Editing a nanobody against bacterial RaiA

The target is RaiA, a ribosome-associated translation inhibitor from bacteria, and the binder is a nanobody of 121 residues. Nothing here has been made or tested, so all structures and binding effects are predictions.

Target sequence: MQFVVQGRHLELTEALKAHCQTRIYDRAIRLVNDSAARMEVELADEFGEKQRSGDKACRIHLRAPGLSPIIVREVRPNMYEAIDLAADRLLEAIRRGLKKRESYSRESIKDLEALPPPITSGAAQKLATE

Starting design: QVQLVESGGGLVQAGDSLRLSCAASGLTSSIYEMGWFRQAPGREREFVASIGRSGLIFYGTDSVKGRFAISRDNAKNTMYLQMNSLKPEDTAVYYCAASSRPLIKNGYDYWGQGTQVTVSS

Residues are numbered sequentially along each chain, not by an antibody scheme. In the starting design, CDR2 lies alongside a target strand, with binder I57 and Y59 making backbone hydrogen bonds to target F3, V5 and G7. Binder L56 and F58 rest between that strand and a neighbouring helix, and L103 of CDR3 lies on the helix. There, target K17 forms a salt bridge with binder E33 and hydrogen bonds with binder S50 and Y108. In the framework, binder F47 meets target L12, while T61, D62 and K65 reach target Q6, R8, H9 and E42.

Each candidate is made from the best design so far, called the parent, and compared with it. Edited positions always belong to the binder.

The first candidate changes F to L at position 58 in CDR2 and L to T at position 103 in CDR3. In this binder, the pair is predicted to reduce binding sharply. In the parent, F58 sits against target V5, L12 and K17, and L103 against target K17, A18 and Q21. The candidate has no reliable bound arrangement. Both edits remove hydrophobic surface, a plausible cause, but their effects cannot be separated.

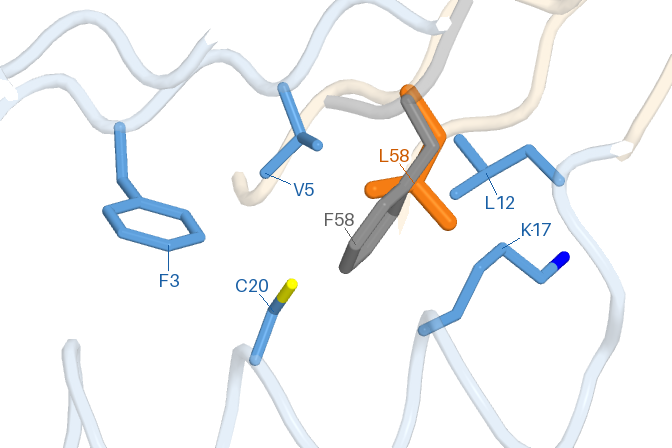
F to L at position 58, overlaid on the parent's pose near target F3, V5, L12 and K17, with the old side chain gray, the new one orange and target residues blue. Throughout, dashed lines are the polar contacts of just the one model drawn; the description keeps to bonds found in a majority of the models.

The next edit is Y to W at position 108 in CDR3. Its predicted effect is weaker target engagement than the parent's. The tyrosine hydrogen bonds to target K17, whereas the tryptophan only grazes target E14 and K17. In these surroundings, the larger ring seems to give up a polar contact without establishing another.

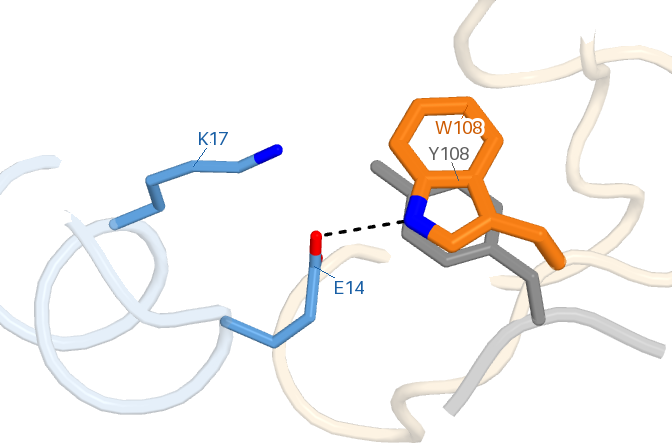
Y to W at position 108, with target E14 and K17.

A candidate with G to H at position 55 in CDR2 and P to R at position 102 in CDR3 is classed as affinity-enhancing in the prediction. G55 only brushes target F3, but H55 makes a backbone hydrogen bond with it, extending the strand pairing. P102 has no lasting contact, while the long, positive R102 forms a salt bridge with target D26. Binder F58 also gains contact with target Q21. Either edit could account for the gain, and both pass into the new parent.

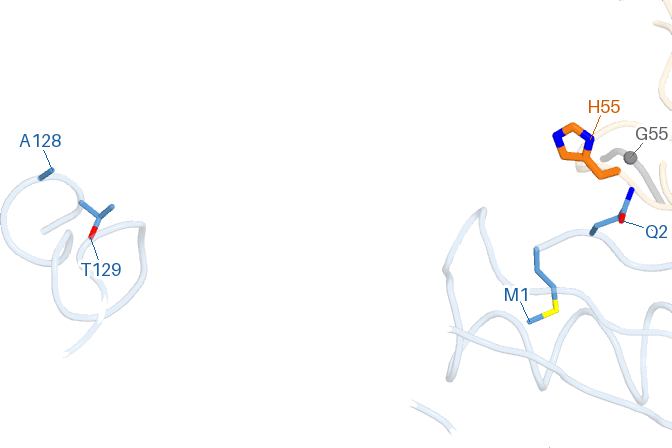
G to H at position 55, with target M1 and Q2 among the residues drawn.

In this binder, G to F at position 107 in CDR3 is expected to weaken binding greatly. Neither residue holds a steady contact with the target, and binder F58 loses its contact with target Q21. The contacts explain little here. Glycine may allow a loop shape, or leave room, that a bulky ring does not.

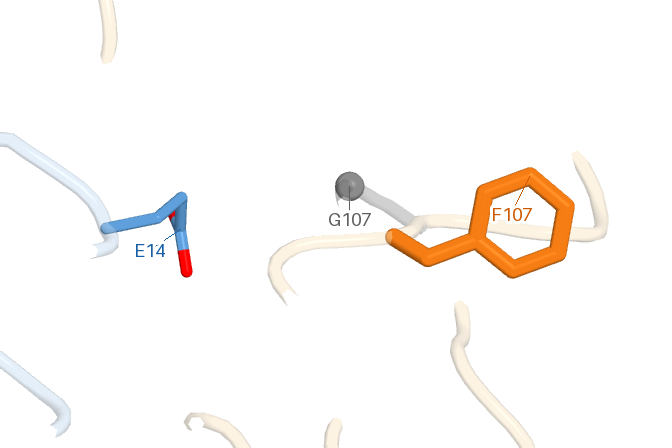
G to F at position 107, with target E14.

The next candidate combines S to N at position 54 in CDR2, R to F at position 102 and G to F at position 107. Modelled engagement falls far below the parent's. S54 skims target M1 and Y25, and N54 skims only Y25. The uncharged F102 gives up the salt bridge to target D26, F107 again finds no partner, and binder F58 leaves target Q21. Since the edit at 107 is very costly alone, the other two cannot be judged.

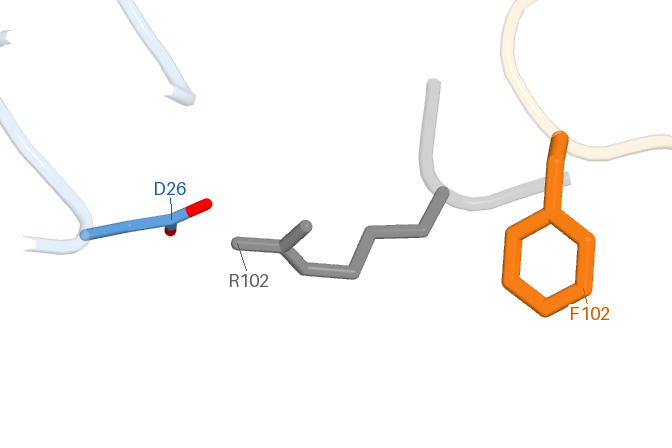
R to F at position 102, with target D26.

The variant with I to V at position 104 in CDR3 is predicted to be affinity-enhancing. Both side chains lie against target E14, so the contacts do not account for the gain. Valine keeps the branched shape with one carbon fewer and may fit more easily beside the helix. V104 is carried forward.

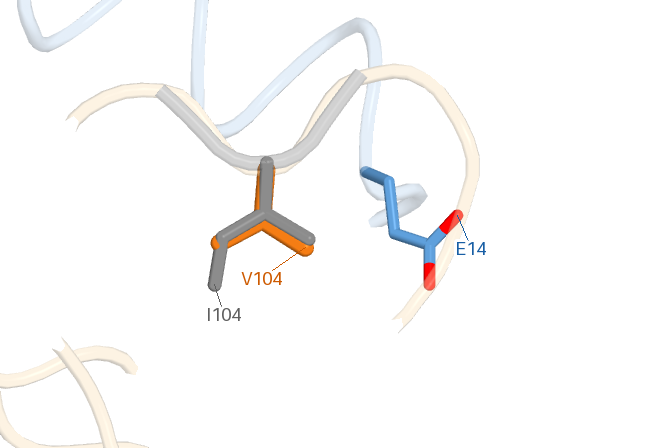
I to V at position 104, with target E14.

In this binder, I to L at position 57 in CDR2, together with N to S at position 106 in CDR3, leaves predicted binding about the same. Leucine keeps the backbone hydrogen bonds to target F3 and V5 and still covers target V4, as suits a swap between similar hydrophobic residues. Neither residue at 106 engages the target steadily. Binder H55 picks up a contact with target Q2, but the parent stays.

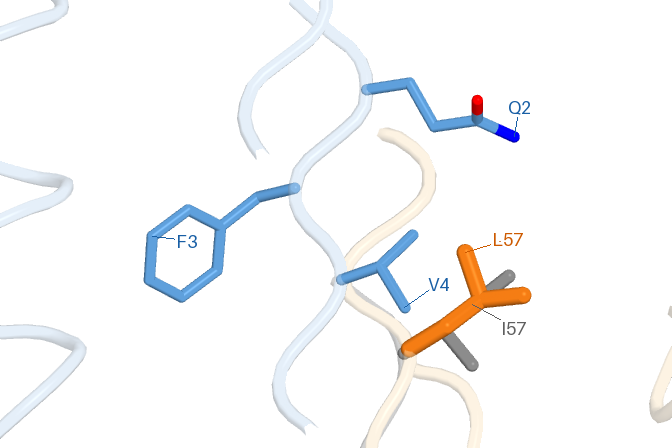
I to L at position 57, with target Q2, F3 and V4.

Next come S to R at position 100 in CDR3 and Y to W at position 108. Computed engagement is reduced relative to the parent. Position 100 has no stable contact before or after. W108 trades the hydrogen bond to target K17 for one to target E14, while binder F47 loses target L12 and binder K105 loses target A18. The new bond apparently does not offset these losses.

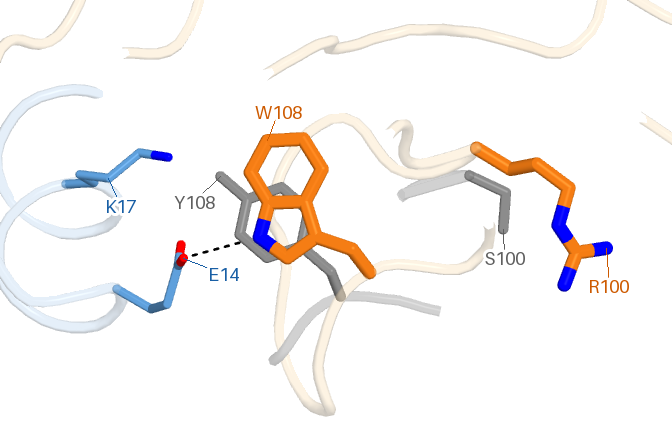
Y to W at position 108 and S to R at position 100, with target E14 and K17.

The variant with G to E at position 107 is predicted to be strongly affinity-reducing. The glycine lightly touches target E14, and the glutamate makes no steady contact. Binder R102 loses a backbone hydrogen bond to target Q21, and binder L103 comes away from target A18 and Q21. Repulsion from target E14 is possible, but uncharged phenylalanine is also very costly here, so a need for glycine in the loop better fits both results.

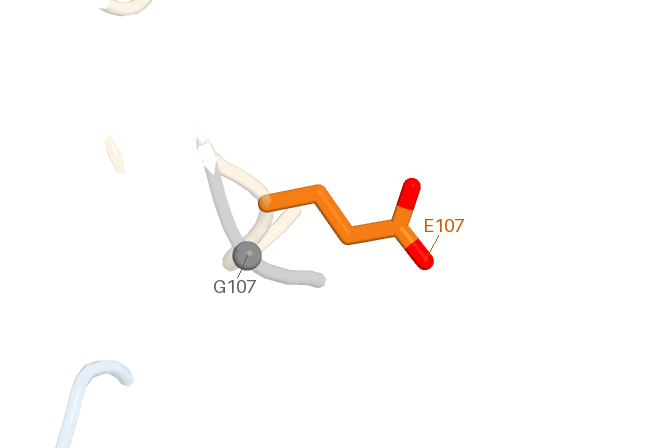
G to E at position 107, with the parent overlaid on the new pose and no target residue near enough to draw.

In this binder, E to Y at position 33 in CDR1, with H to D at position 55, is predicted to cut binding severely. Y33 gives up the salt bridge to target K17 and gains nothing. D55 keeps the backbone bond to target F3 and adds contact with target Q2. Elsewhere, binder S50 loses its hydrogen bond to target K17, binder F58 loses target F3, and binder K65 loses target Q6. The bulk at 33 or the new charge at 55 could be responsible.

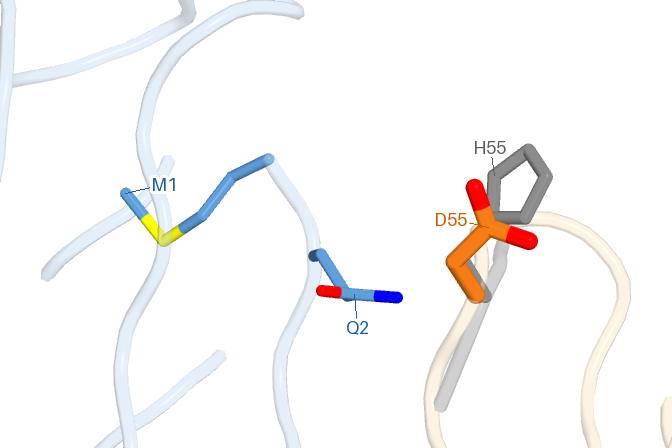
H to D at position 55, with target M1 and Q2.

The next candidate joins E to S at position 33, I to L at position 57 and Y to W at position 108. Predicted engagement improves on the parent's. S33 has no steady contact, so the salt bridge to target K17 disappears, as do the hydrogen bonds to it from binder positions 50 and 108. W108 now both hydrogen bonds to target E14 and rests against it. L57 keeps the strand contacts, and binder H55 gains packing and a hydrogen bond with target Y25.

Tryptophan at 108 is part of weaker candidates when E33 is present, so its value appears to depend on its surroundings. A small, neutral residue at 33 may leave it room and remove a negative charge near target E14, though no variant isolates this. All three edits enter the parent.

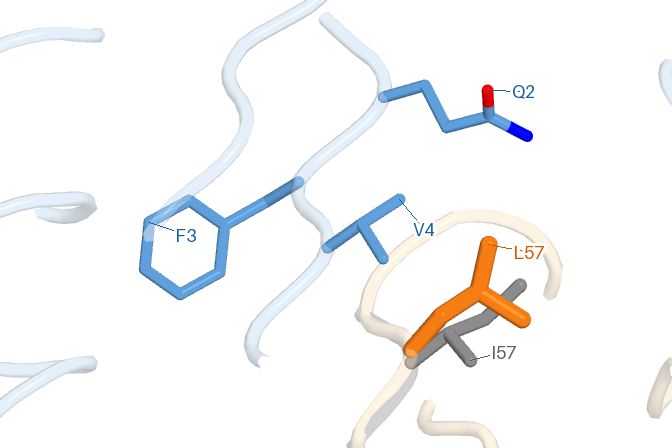
I to L at position 57, with target Q2, F3 and V4.

A candidate with three CDR2 edits, S to T at position 54, F to L at position 58 and Y to K at position 59, is computed to be strongly affinity-reducing. In the parent, S54 has no steady contact, F58 lies against target F3, V5 and K17, and Y59 covers target V4 and Q6 while its backbone pairs with target V5 and G7. No dependable pose remains. Losing two adjacent rings is a likely cause, though the blame cannot be divided.

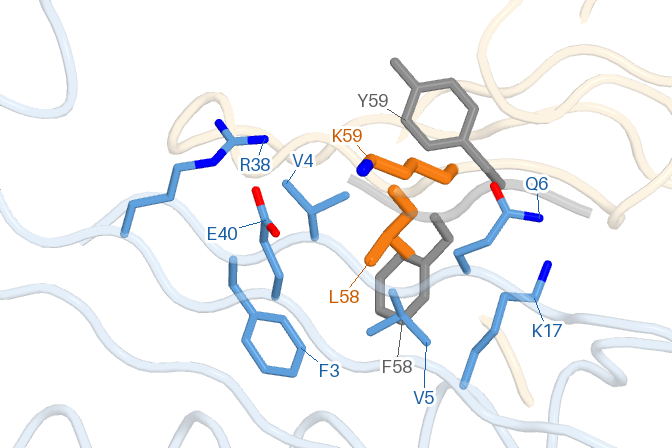
Y to K at position 59 and F to L at position 58, overlaid on the parent's pose near target F3, V4, V5, Q6 and K17.

In this binder, L to S at position 57 with W to H at position 108 is expected to lower binding substantially. S57 keeps the backbone bonds but no longer covers target V4, and the smaller H108 scarcely reaches target E14. The binder shifts, and its H55 loses target Y25 while its R102 loses the backbone bond to target Q21. Backbone pairing seems insufficient to hold the pose when both side chains shrink.

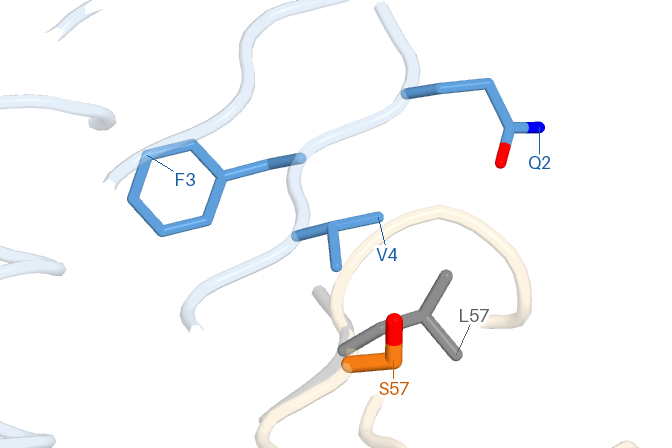
L to S at position 57, with target Q2, F3 and V4.

Next are Y to L at position 32 in CDR1, F to K at position 58 and L to F at position 103. Modelled engagement is far poorer than the parent's. There, Y32 just grazes target Q21, F58 sits between strand and helix, and L103 rests on target A18, Q21 and T22. The candidate cannot be placed with confidence. Lysine at 58 would bring a positive charge into a largely hydrophobic site beside target K17, but the other edits may contribute.

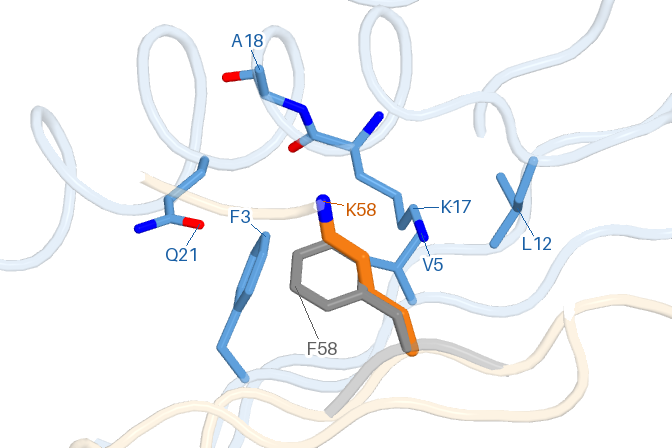
F to K at position 58, overlaid on the parent's pose near target F3, V5, L12 and K17.

The variant with Y to D at position 59 is predicted to be strongly affinity-reducing. The tyrosine's packing with target V4 and Q6 and its backbone bonds to target V5 and G7 give way to an uncertain pose. Aspartate could in principle make the same backbone bonds, but it is short, charged and poorly suited to strands. The ring probably helps to hold the pairing in place.

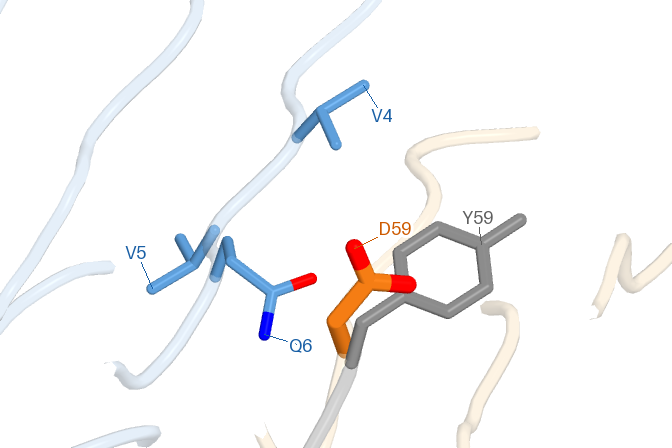
Y to D at position 59, overlaid on the parent's pose near target V4, V5 and Q6.

In this binder, F to Y at position 58 is predicted to reduce binding drastically. The phenylalanine nestles against target F3, V5 and K17, yet adding a single hydroxyl leaves no credible pose. The site may have neither room nor a hydrogen bond partner for that group. Along with the leucine and lysine candidates, this suggests a close fit to a nonpolar ring.

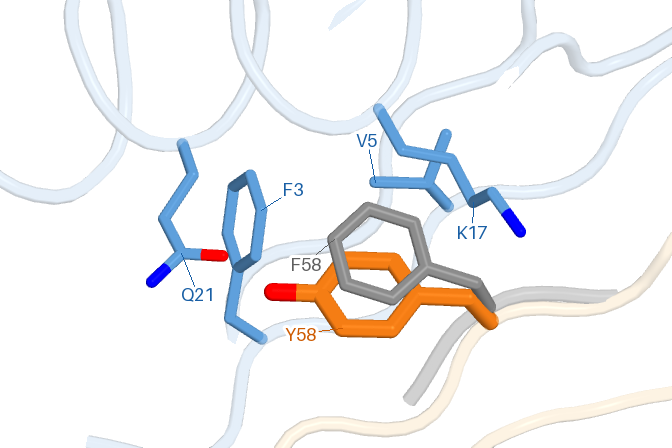
F to Y at position 58, overlaid on the parent's pose near target F3, V5, K17 and Q21.

The next candidate carries S to Y at position 50 in CDR2, F to Y at position 58 and Y to M at position 59. Predicted engagement drops far below the parent's. S50 only brushes target K17 in the parent, while F58 and Y59 grip the target strand, and the candidate settles into no trustworthy arrangement. The edit at 58 does this alone, so little can be concluded about the other two.

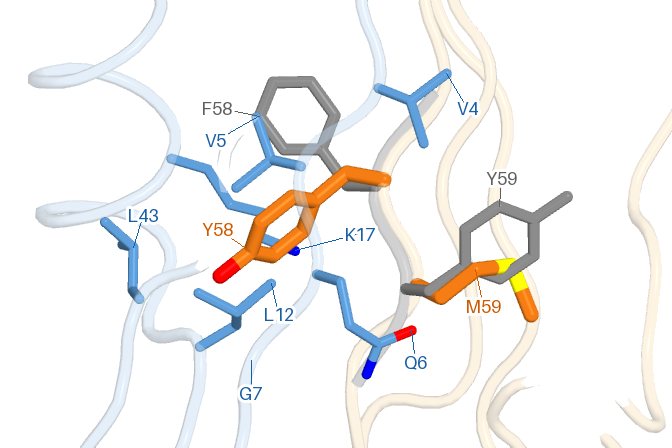
F to Y at position 58 and Y to M at position 59, overlaid on the parent's pose near target V4, V5, Q6, L12 and K17.

The best design overall carries E to S at position 33, G to H at 55, I to L at 57, P to R at 102, I to V at 104 and Y to W at 108. It is predicted to bind far better than the starting design, with a confidently modelled interface.

Final design: QVQLVESGGGLVQAGDSLRLSCAASGLTSSIYSMGWFRQAPGREREFVASIGRSHLLFYGTDSVKGRFAISRDNAKNTMYLQMNSLKPEDTAVYYCAASSRRLVKNGWDYWGQGTQVTVSS

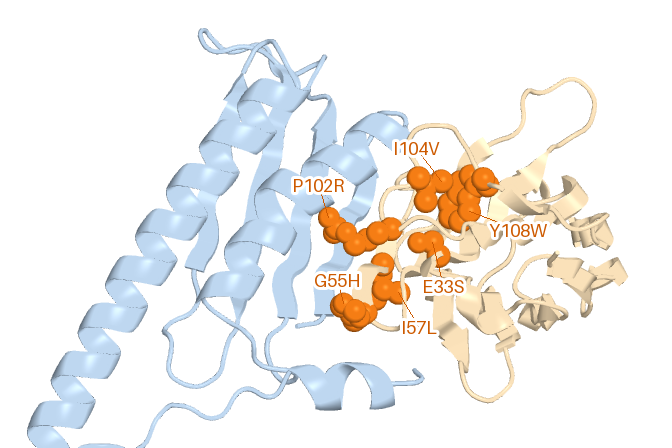
The whole final complex, with the target pale blue, the binder pale orange and the side chains that differ from the start as orange spheres.

Against RaiA, the predictions favor a binder whose backbone pairs with the target strand at F3, V5 and G7, supported by hydrophobic side chains. That means leucine or isoleucine at binder position 57 over target V4, phenylalanine at 58 between strand and helix, and tyrosine at 59 over target V4 and Q6. Binder H55 extends the pairing and, with L56, meets target Y25. Framework contacts from binder F47 and positions 60 to 65 complete this side, though they are not varied.

Along the helix, the predictions favor arginine at binder position 102 facing target D26, leucine at 103 over target A18, Q21 and T22, and valine at 104 beside target E14. Tryptophan at 108 also suits target E14, but is favored only in the company of S33 and L57. In that combination, the salt bridge to target K17 is dispensable. The changes to avoid are replacing binder F58, even with tyrosine, putting aspartate in place of Y59, shrinking positions 57 and 108 together, and giving G107 a bulky or charged side chain.